The target is an enoyl-CoA hydratase-related protein from Nocardia.

Target sequence: MSNNDSAVPAAEPTATRFTAVQDGKVLRITITNPKRKNAIDYDTMVALGDTFRSAAEDRAVRAIVLTGEGGDFCTGADLSASADEARRGITSDMVMDAANRLVRAIVDAPVPVIARIRGAAAGVGVGIALAAAQGYAREDSDM

Starting minibinder: MEIDLDEINRLAAEYASEGGPIPILEHGGGLIKTLRAMREREPDATNEERKERLVEVYEILRDELSPEEARVFERVLVAMLRALS

All structures and outcomes here are computed, and none has been checked by experiment.

Problem: Does a binder with G to P at position 29 and I to V at position 32 hold the target more tightly than the starting design, our first reference?

Solution: Seemingly not; its predicted grip loosens. In helix 2, G29 grazes target Y136, while I32 has no lasting partner. The mutant cannot be placed reliably, so the cause is unclear.

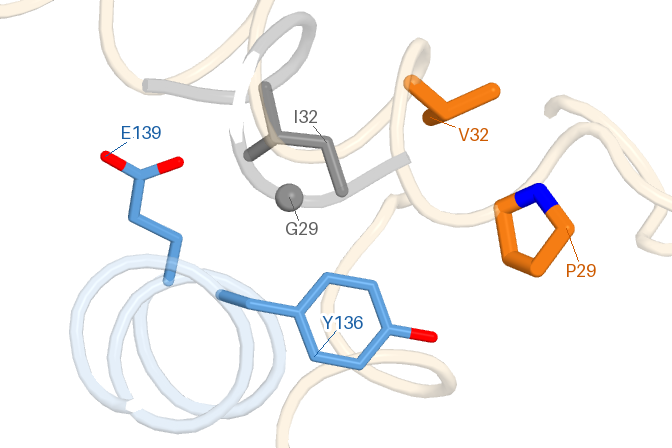
G to P at position 29 and I to V at position 32, overlaid on the earlier pose, with old side chains gray, new ones orange and target Y136 and E139 blue. Each close-up shows one of several predicted models, with close polar atoms joined by dashes; a bond that most other predictions lack is treated as absent in the text.

Problem: Do K to E at position 33 and E to I at position 56 weaken or strengthen the binder's grip?

Solution: They weaken it greatly in the prediction, leaving no dependable pose. K33 hydrogen-bonds to the backbone of target I106, and E56 forms salt bridges with target K25 and R62. Glutamate cannot replace lysine as a donor, and isoleucine cannot pair with a charge, so either may be responsible.

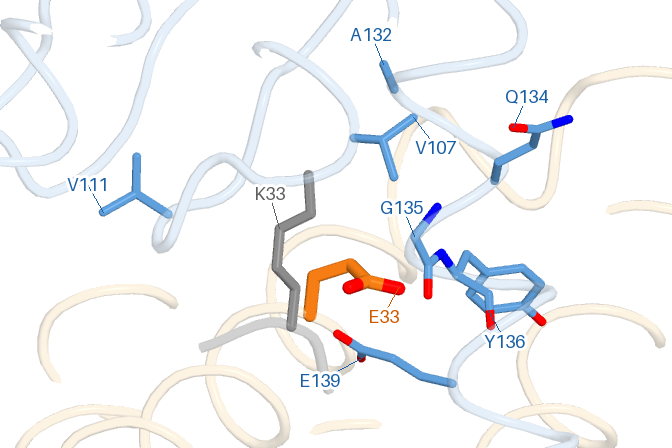
K to E at position 33, overlaid on the earlier pose near target V107, V111 and Q134.

Problem: Would a binder with I to N at position 3 and A to G at position 12 beat the reference?

Solution: Probably not; they are predicted to be about even. Neither position engages the target before or after. The pose shifts and binder E64 loses its salt bridge to target R116, apparently at little cost. The reference stays.

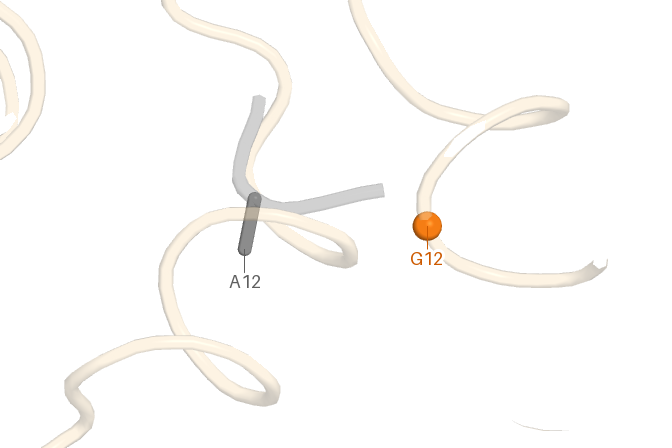
A to G at position 12, with the old binder overlaid on the new pose and no target residue nearby.

Problem: Does the binder hold on more tightly with G to I at position 29 and R to Q at position 41?

Solution: Seemingly not; the modelled grip slackens and the pose becomes uncertain. R41 lies against target P110 and hydrogen-bonds to the backbone of target A56, which glutamine may be too short to reach. Alternatively, isoleucine may crowd the spot where G29 brushes target Y136.

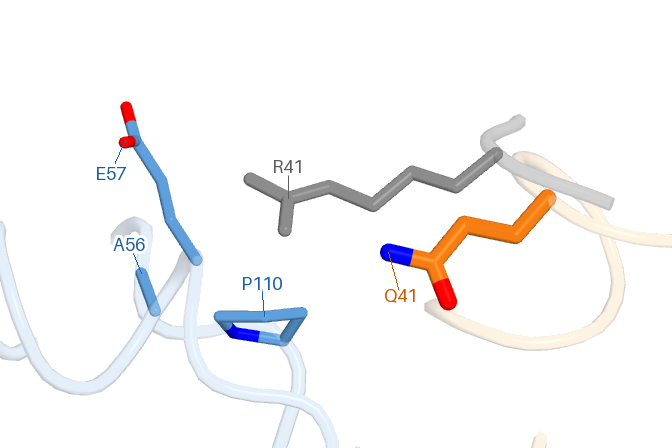
R to Q at position 41, near target A56, E57 and P110.

Problem: What do G to P at position 29 and E to A at position 64 do to the binder's grip?

Solution: They are predicted to weaken it, and no clear pose emerges. E64, in helix 3, pairs with target R28 and R116 and rests on V65 and I114. Alanine lacks both the charge and the reach, though the proline could also be to blame.

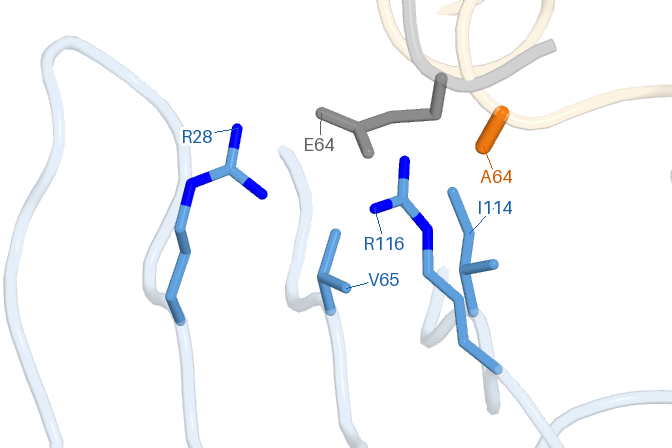
E to A at position 64, near target R28, V65, I114 and R116.

Problem: If built, would a binder with A to M at position 12 and E to A at position 56 outdo the reference?

Solution: Probably not; it is expected to fall short, with no trustworthy pose. A12 makes no stable contact, so the likelier cause is removing the acid that pairs with target K25 and R62.

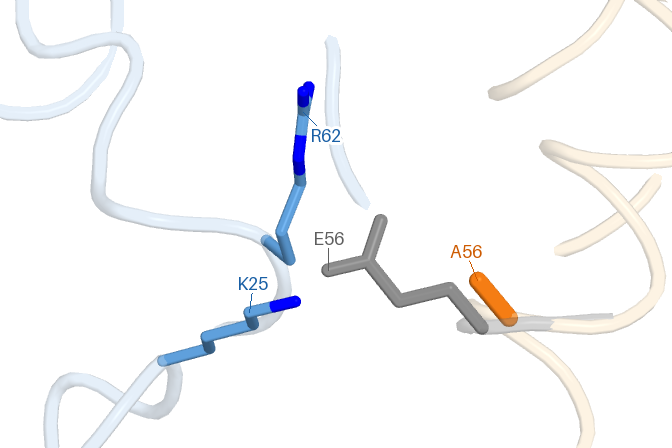
E to A at position 56, near target K25 and R62.

Problem: Does the binder grip more tightly with A to G at position 37 and F to Q at position 73?

Solution: Seemingly yes, by a large predicted margin. A37 packs against target P110, which glycine only skims, and position 73 stays out of contact. The pose shifts, and binder K33 gains a hydrogen bond to the backbone of target V107. Losing the methyl group may let helix 2 settle better, but the mutations are not tested separately. This mutant becomes the reference.

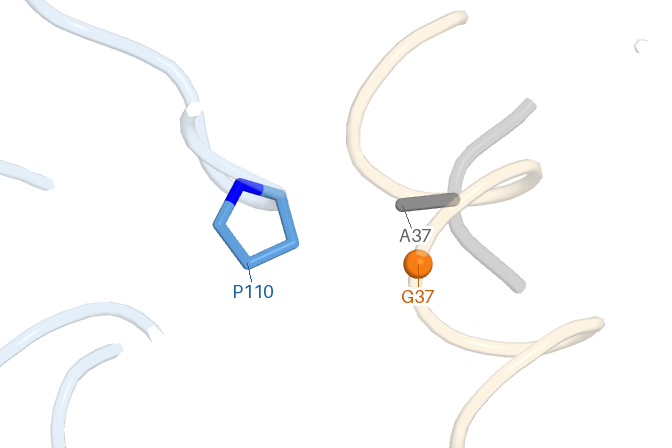
A to G at position 37, beside target P110.

Problem: Is the binder's grip weakened or strengthened by L to D at position 25 and S to P at position 66?

Solution: Strengthened, according to the prediction. The pose moves, but neither position has a steady target partner before or after, so contacts do not explain the gain. Both mutations join the reference.

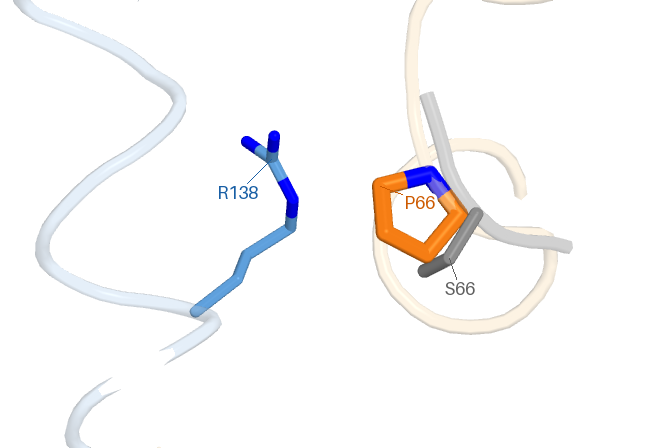
S to P at position 66, with target R138.

Problem: Would I to Y at position 60 and E to K at position 64 give a binder that beats the reference?

Solution: Probably not; it is predicted to fall far short and finds no reliable pose. I60 fits against target V26 and A63, where tyrosine may be too bulky. Lysine at 64 would bring a positive charge to target R28, the former salt-bridge partner.

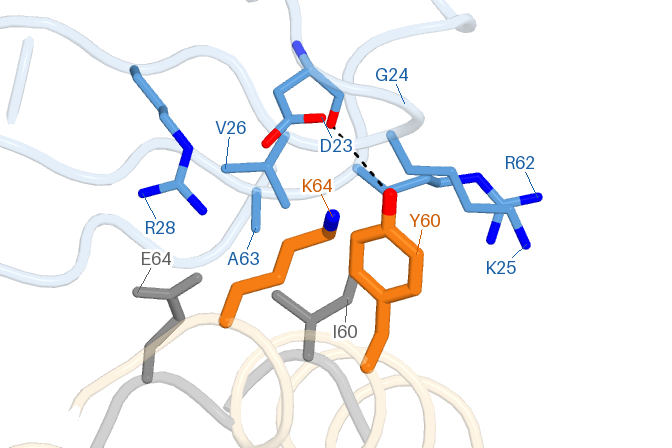
I to Y at position 60 and E to K at position 64, near target V26, R28, R62 and A63.

Problem: Does the binder hold tighter with E to A at position 56 and E to Q at position 64?

Solution: Seemingly not; the computed grip loosens sharply. Binder A56 loses touch with target K25 and R62, and binder I60 leaves target V26. Q64 still packs on target V65 and I114 and hydrogen-bonds to R28 and R116, but it is uncharged. Hydrogen bonds apparently cannot make up for the lost salt bridges.

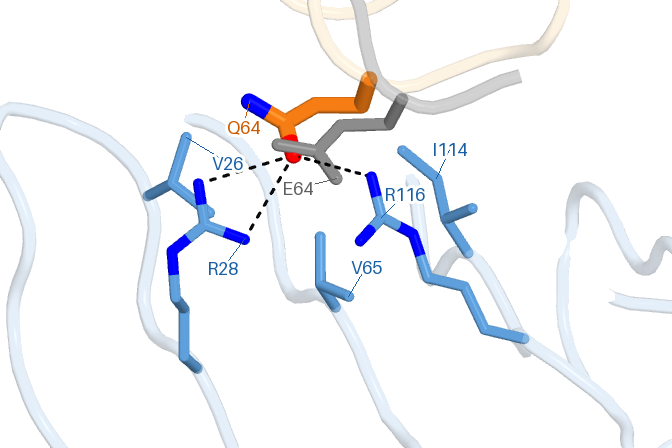
E to Q at position 64, near target R28, V65, I114 and R116.

Problem: How do R to K at position 53 and E to L at position 69 affect the binder's grip?

Solution: They weaken it greatly in the model. K53, like the arginine, lies against target R62 despite their like charges. L69, in helix 4, brushes target G135 and Y136, where glutamate had no steady contact. Binder E56 stops packing on R62, but these small changes hardly explain so large a drop.

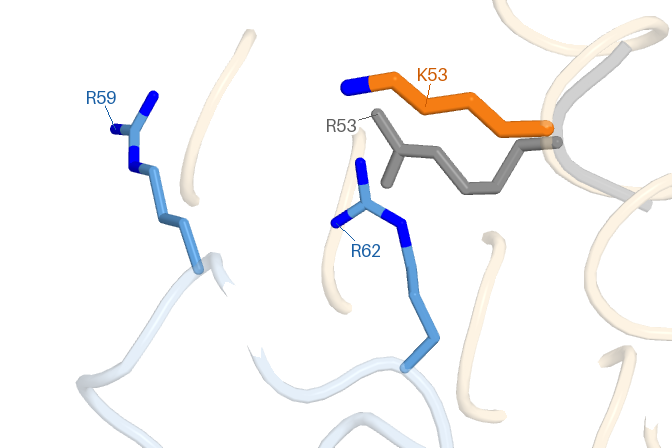
R to K at position 53, near target R59 and R62.

Problem: Would a binder carrying G to V at position 37 and E to M at position 64 surpass the reference?

Solution: Probably not; it is expected to trail far behind. V37 presses on target P110, and M64 packs on target V26 and V65 without the salt bridge to R28. Binder E42 and L61 also lose their packing on target R59 and P112, respectively. Valine may wedge the surfaces apart, while methionine leaves a charge unanswered.

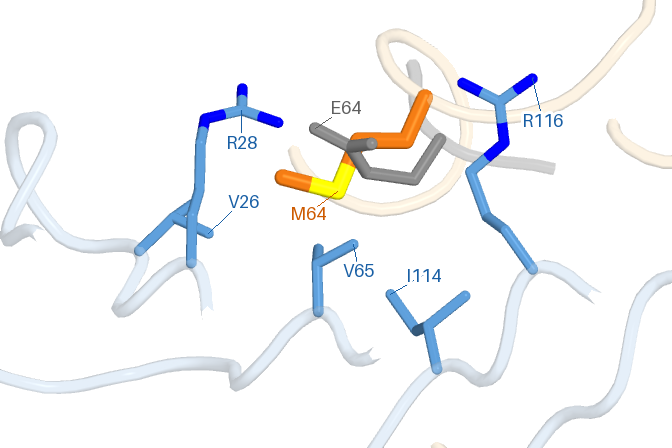
E to M at position 64, near target V26, R28, V65 and R116.

Problem: Do K to G at position 33 and R to L at position 53 tighten the binder's hold?

Solution: Seemingly not; the predicted hold is much looser and the pose unresolved. K33 hydrogen-bonds to the backbone of target I106, V107 and A109 and rests on V111, all beyond glycine's reach. Leucine would remove a like charge beside target R62, but any benefit is hidden in this pair.

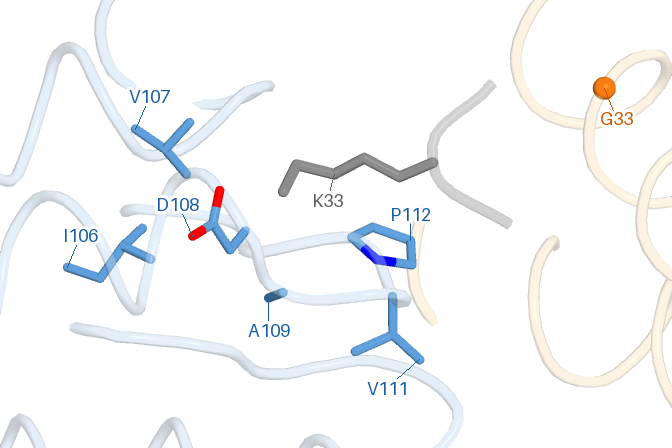
K to G at position 33, overlaid on the earlier pose near target I106, V107, A109 and V111.

Problem: Do I to V at position 24 and R to S at position 41 weaken or strengthen the binder's grip?

Solution: Neither; the predicted grip is essentially unchanged. Position 24 stays out of contact, and S41 merely grazes target R59 where arginine packed on P110. That packing seems dispensable here. The reference stays.

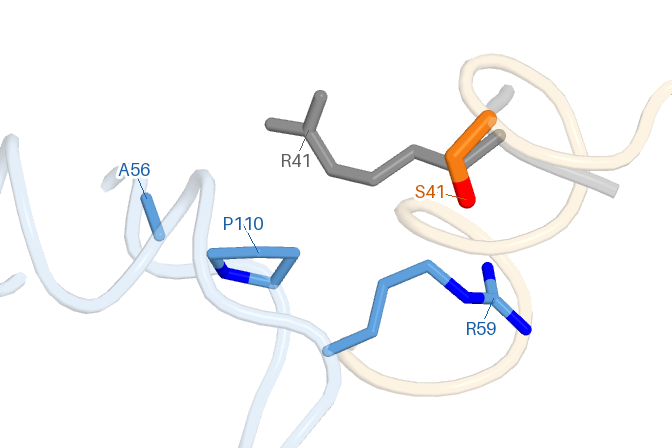
R to S at position 41, near target A56, R59 and P110.

Problem: Would a binder with A to I at position 16 and G to P at position 30 beat the reference?

Solution: Most likely, yes, the prediction says. G30 only skims the target, whereas proline's ring packs on target P112 and Q134. Position 16 stays out of contact, making proline the likelier, though unproven, contributor. As the pose shifts, binder R41 replaces E42 against target R59, and binder L61 leaves P112. This mutant becomes the reference.

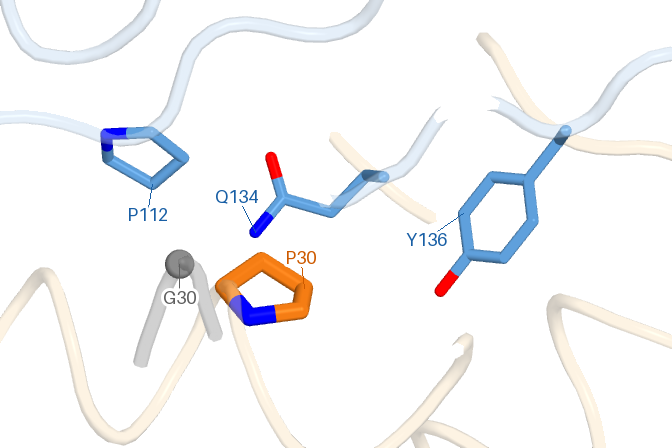
G to P at position 30, near target P112, Q134 and Y136.

Problem: Does the binder cling more tightly with R to F at position 53 and L to N at position 65?

Solution: Seemingly not; the modelled grip loosens drastically, with no convincing pose. R53 lies along target R62, and L65, in the loop after helix 3, packs on target Y136. Polar asparagine probably suits that ring less well, though phenylalanine may share the blame.

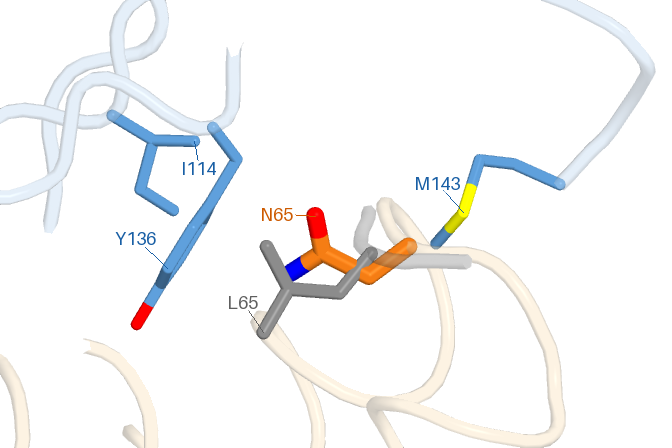
L to N at position 65, overlaid on the earlier pose near target I114, Y136 and M143.

Problem: Do D to K at position 63 and L to R at position 65 loosen or tighten the binder's grip?

Solution: They are predicted to loosen it. Position 63 remains without a partner. R65 gives up target Y136 to pack on I114 and hydrogen-bond to the backbone of A115, while binder E64 loses its packing on I114. Both mutations also add positive charge near target arginines, which may hurt.

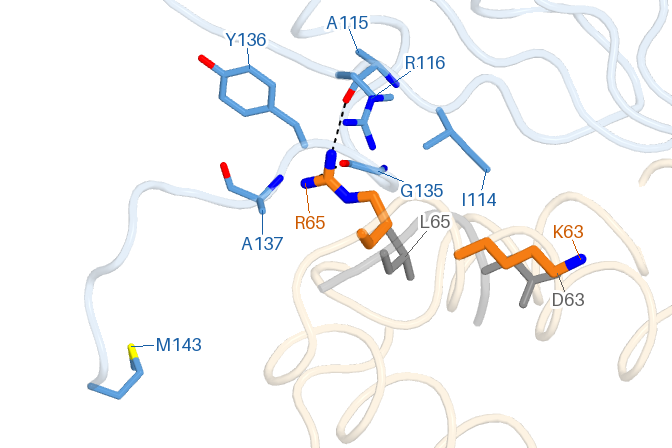
L to R at position 65 and D to K at position 63, near target I114, A115, R116 and Y136.

The best design is the current reference, which keeps I16, D25, P30, G37, P66 and Q73. It is predicted to bind far better than the start, with a confidently modelled interface.

Final sequence: MEIDLDEINRLAAEYISEGGPIPIDEHGGPLIKTLRGMREREPDATNEERKERLVEVYEILRDELPPEEARVQERVLVAMLRALS

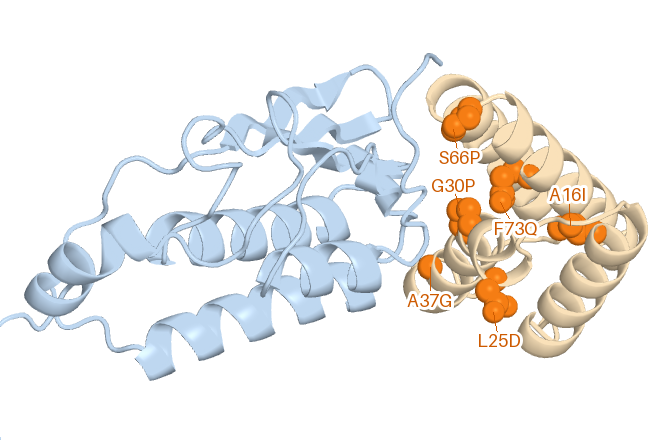
The final complex, with the target pale blue, the binder pale orange and the side chains that differ from the start as orange spheres.

Because mutations come in pairs, each preference is an inference. In binder helix 2, the predictions favor lysine at 33 to hydrogen-bond with the backbone of target I106, V107 and A109, proline at 30 against P112 and Q134, and glycine at 37 beside P110. In and just after helix 3, they favor glutamate at 56 for target K25 and R62, glutamate at 64 for R28, and hydrophobic I60, L61 and L65 against V26 and A63, I114, and Y136, respectively. Binder position 41 appears more forgiving.

The predictions disfavor neutralizing or reversing the charges at binder positions 33, 56 and 64, adding bulk at 29, 37 or 60, and making 65 polar. Every mutant that replaces binder R53 also fares poorly, so it seems safest kept despite its like-charged neighbor, target R62.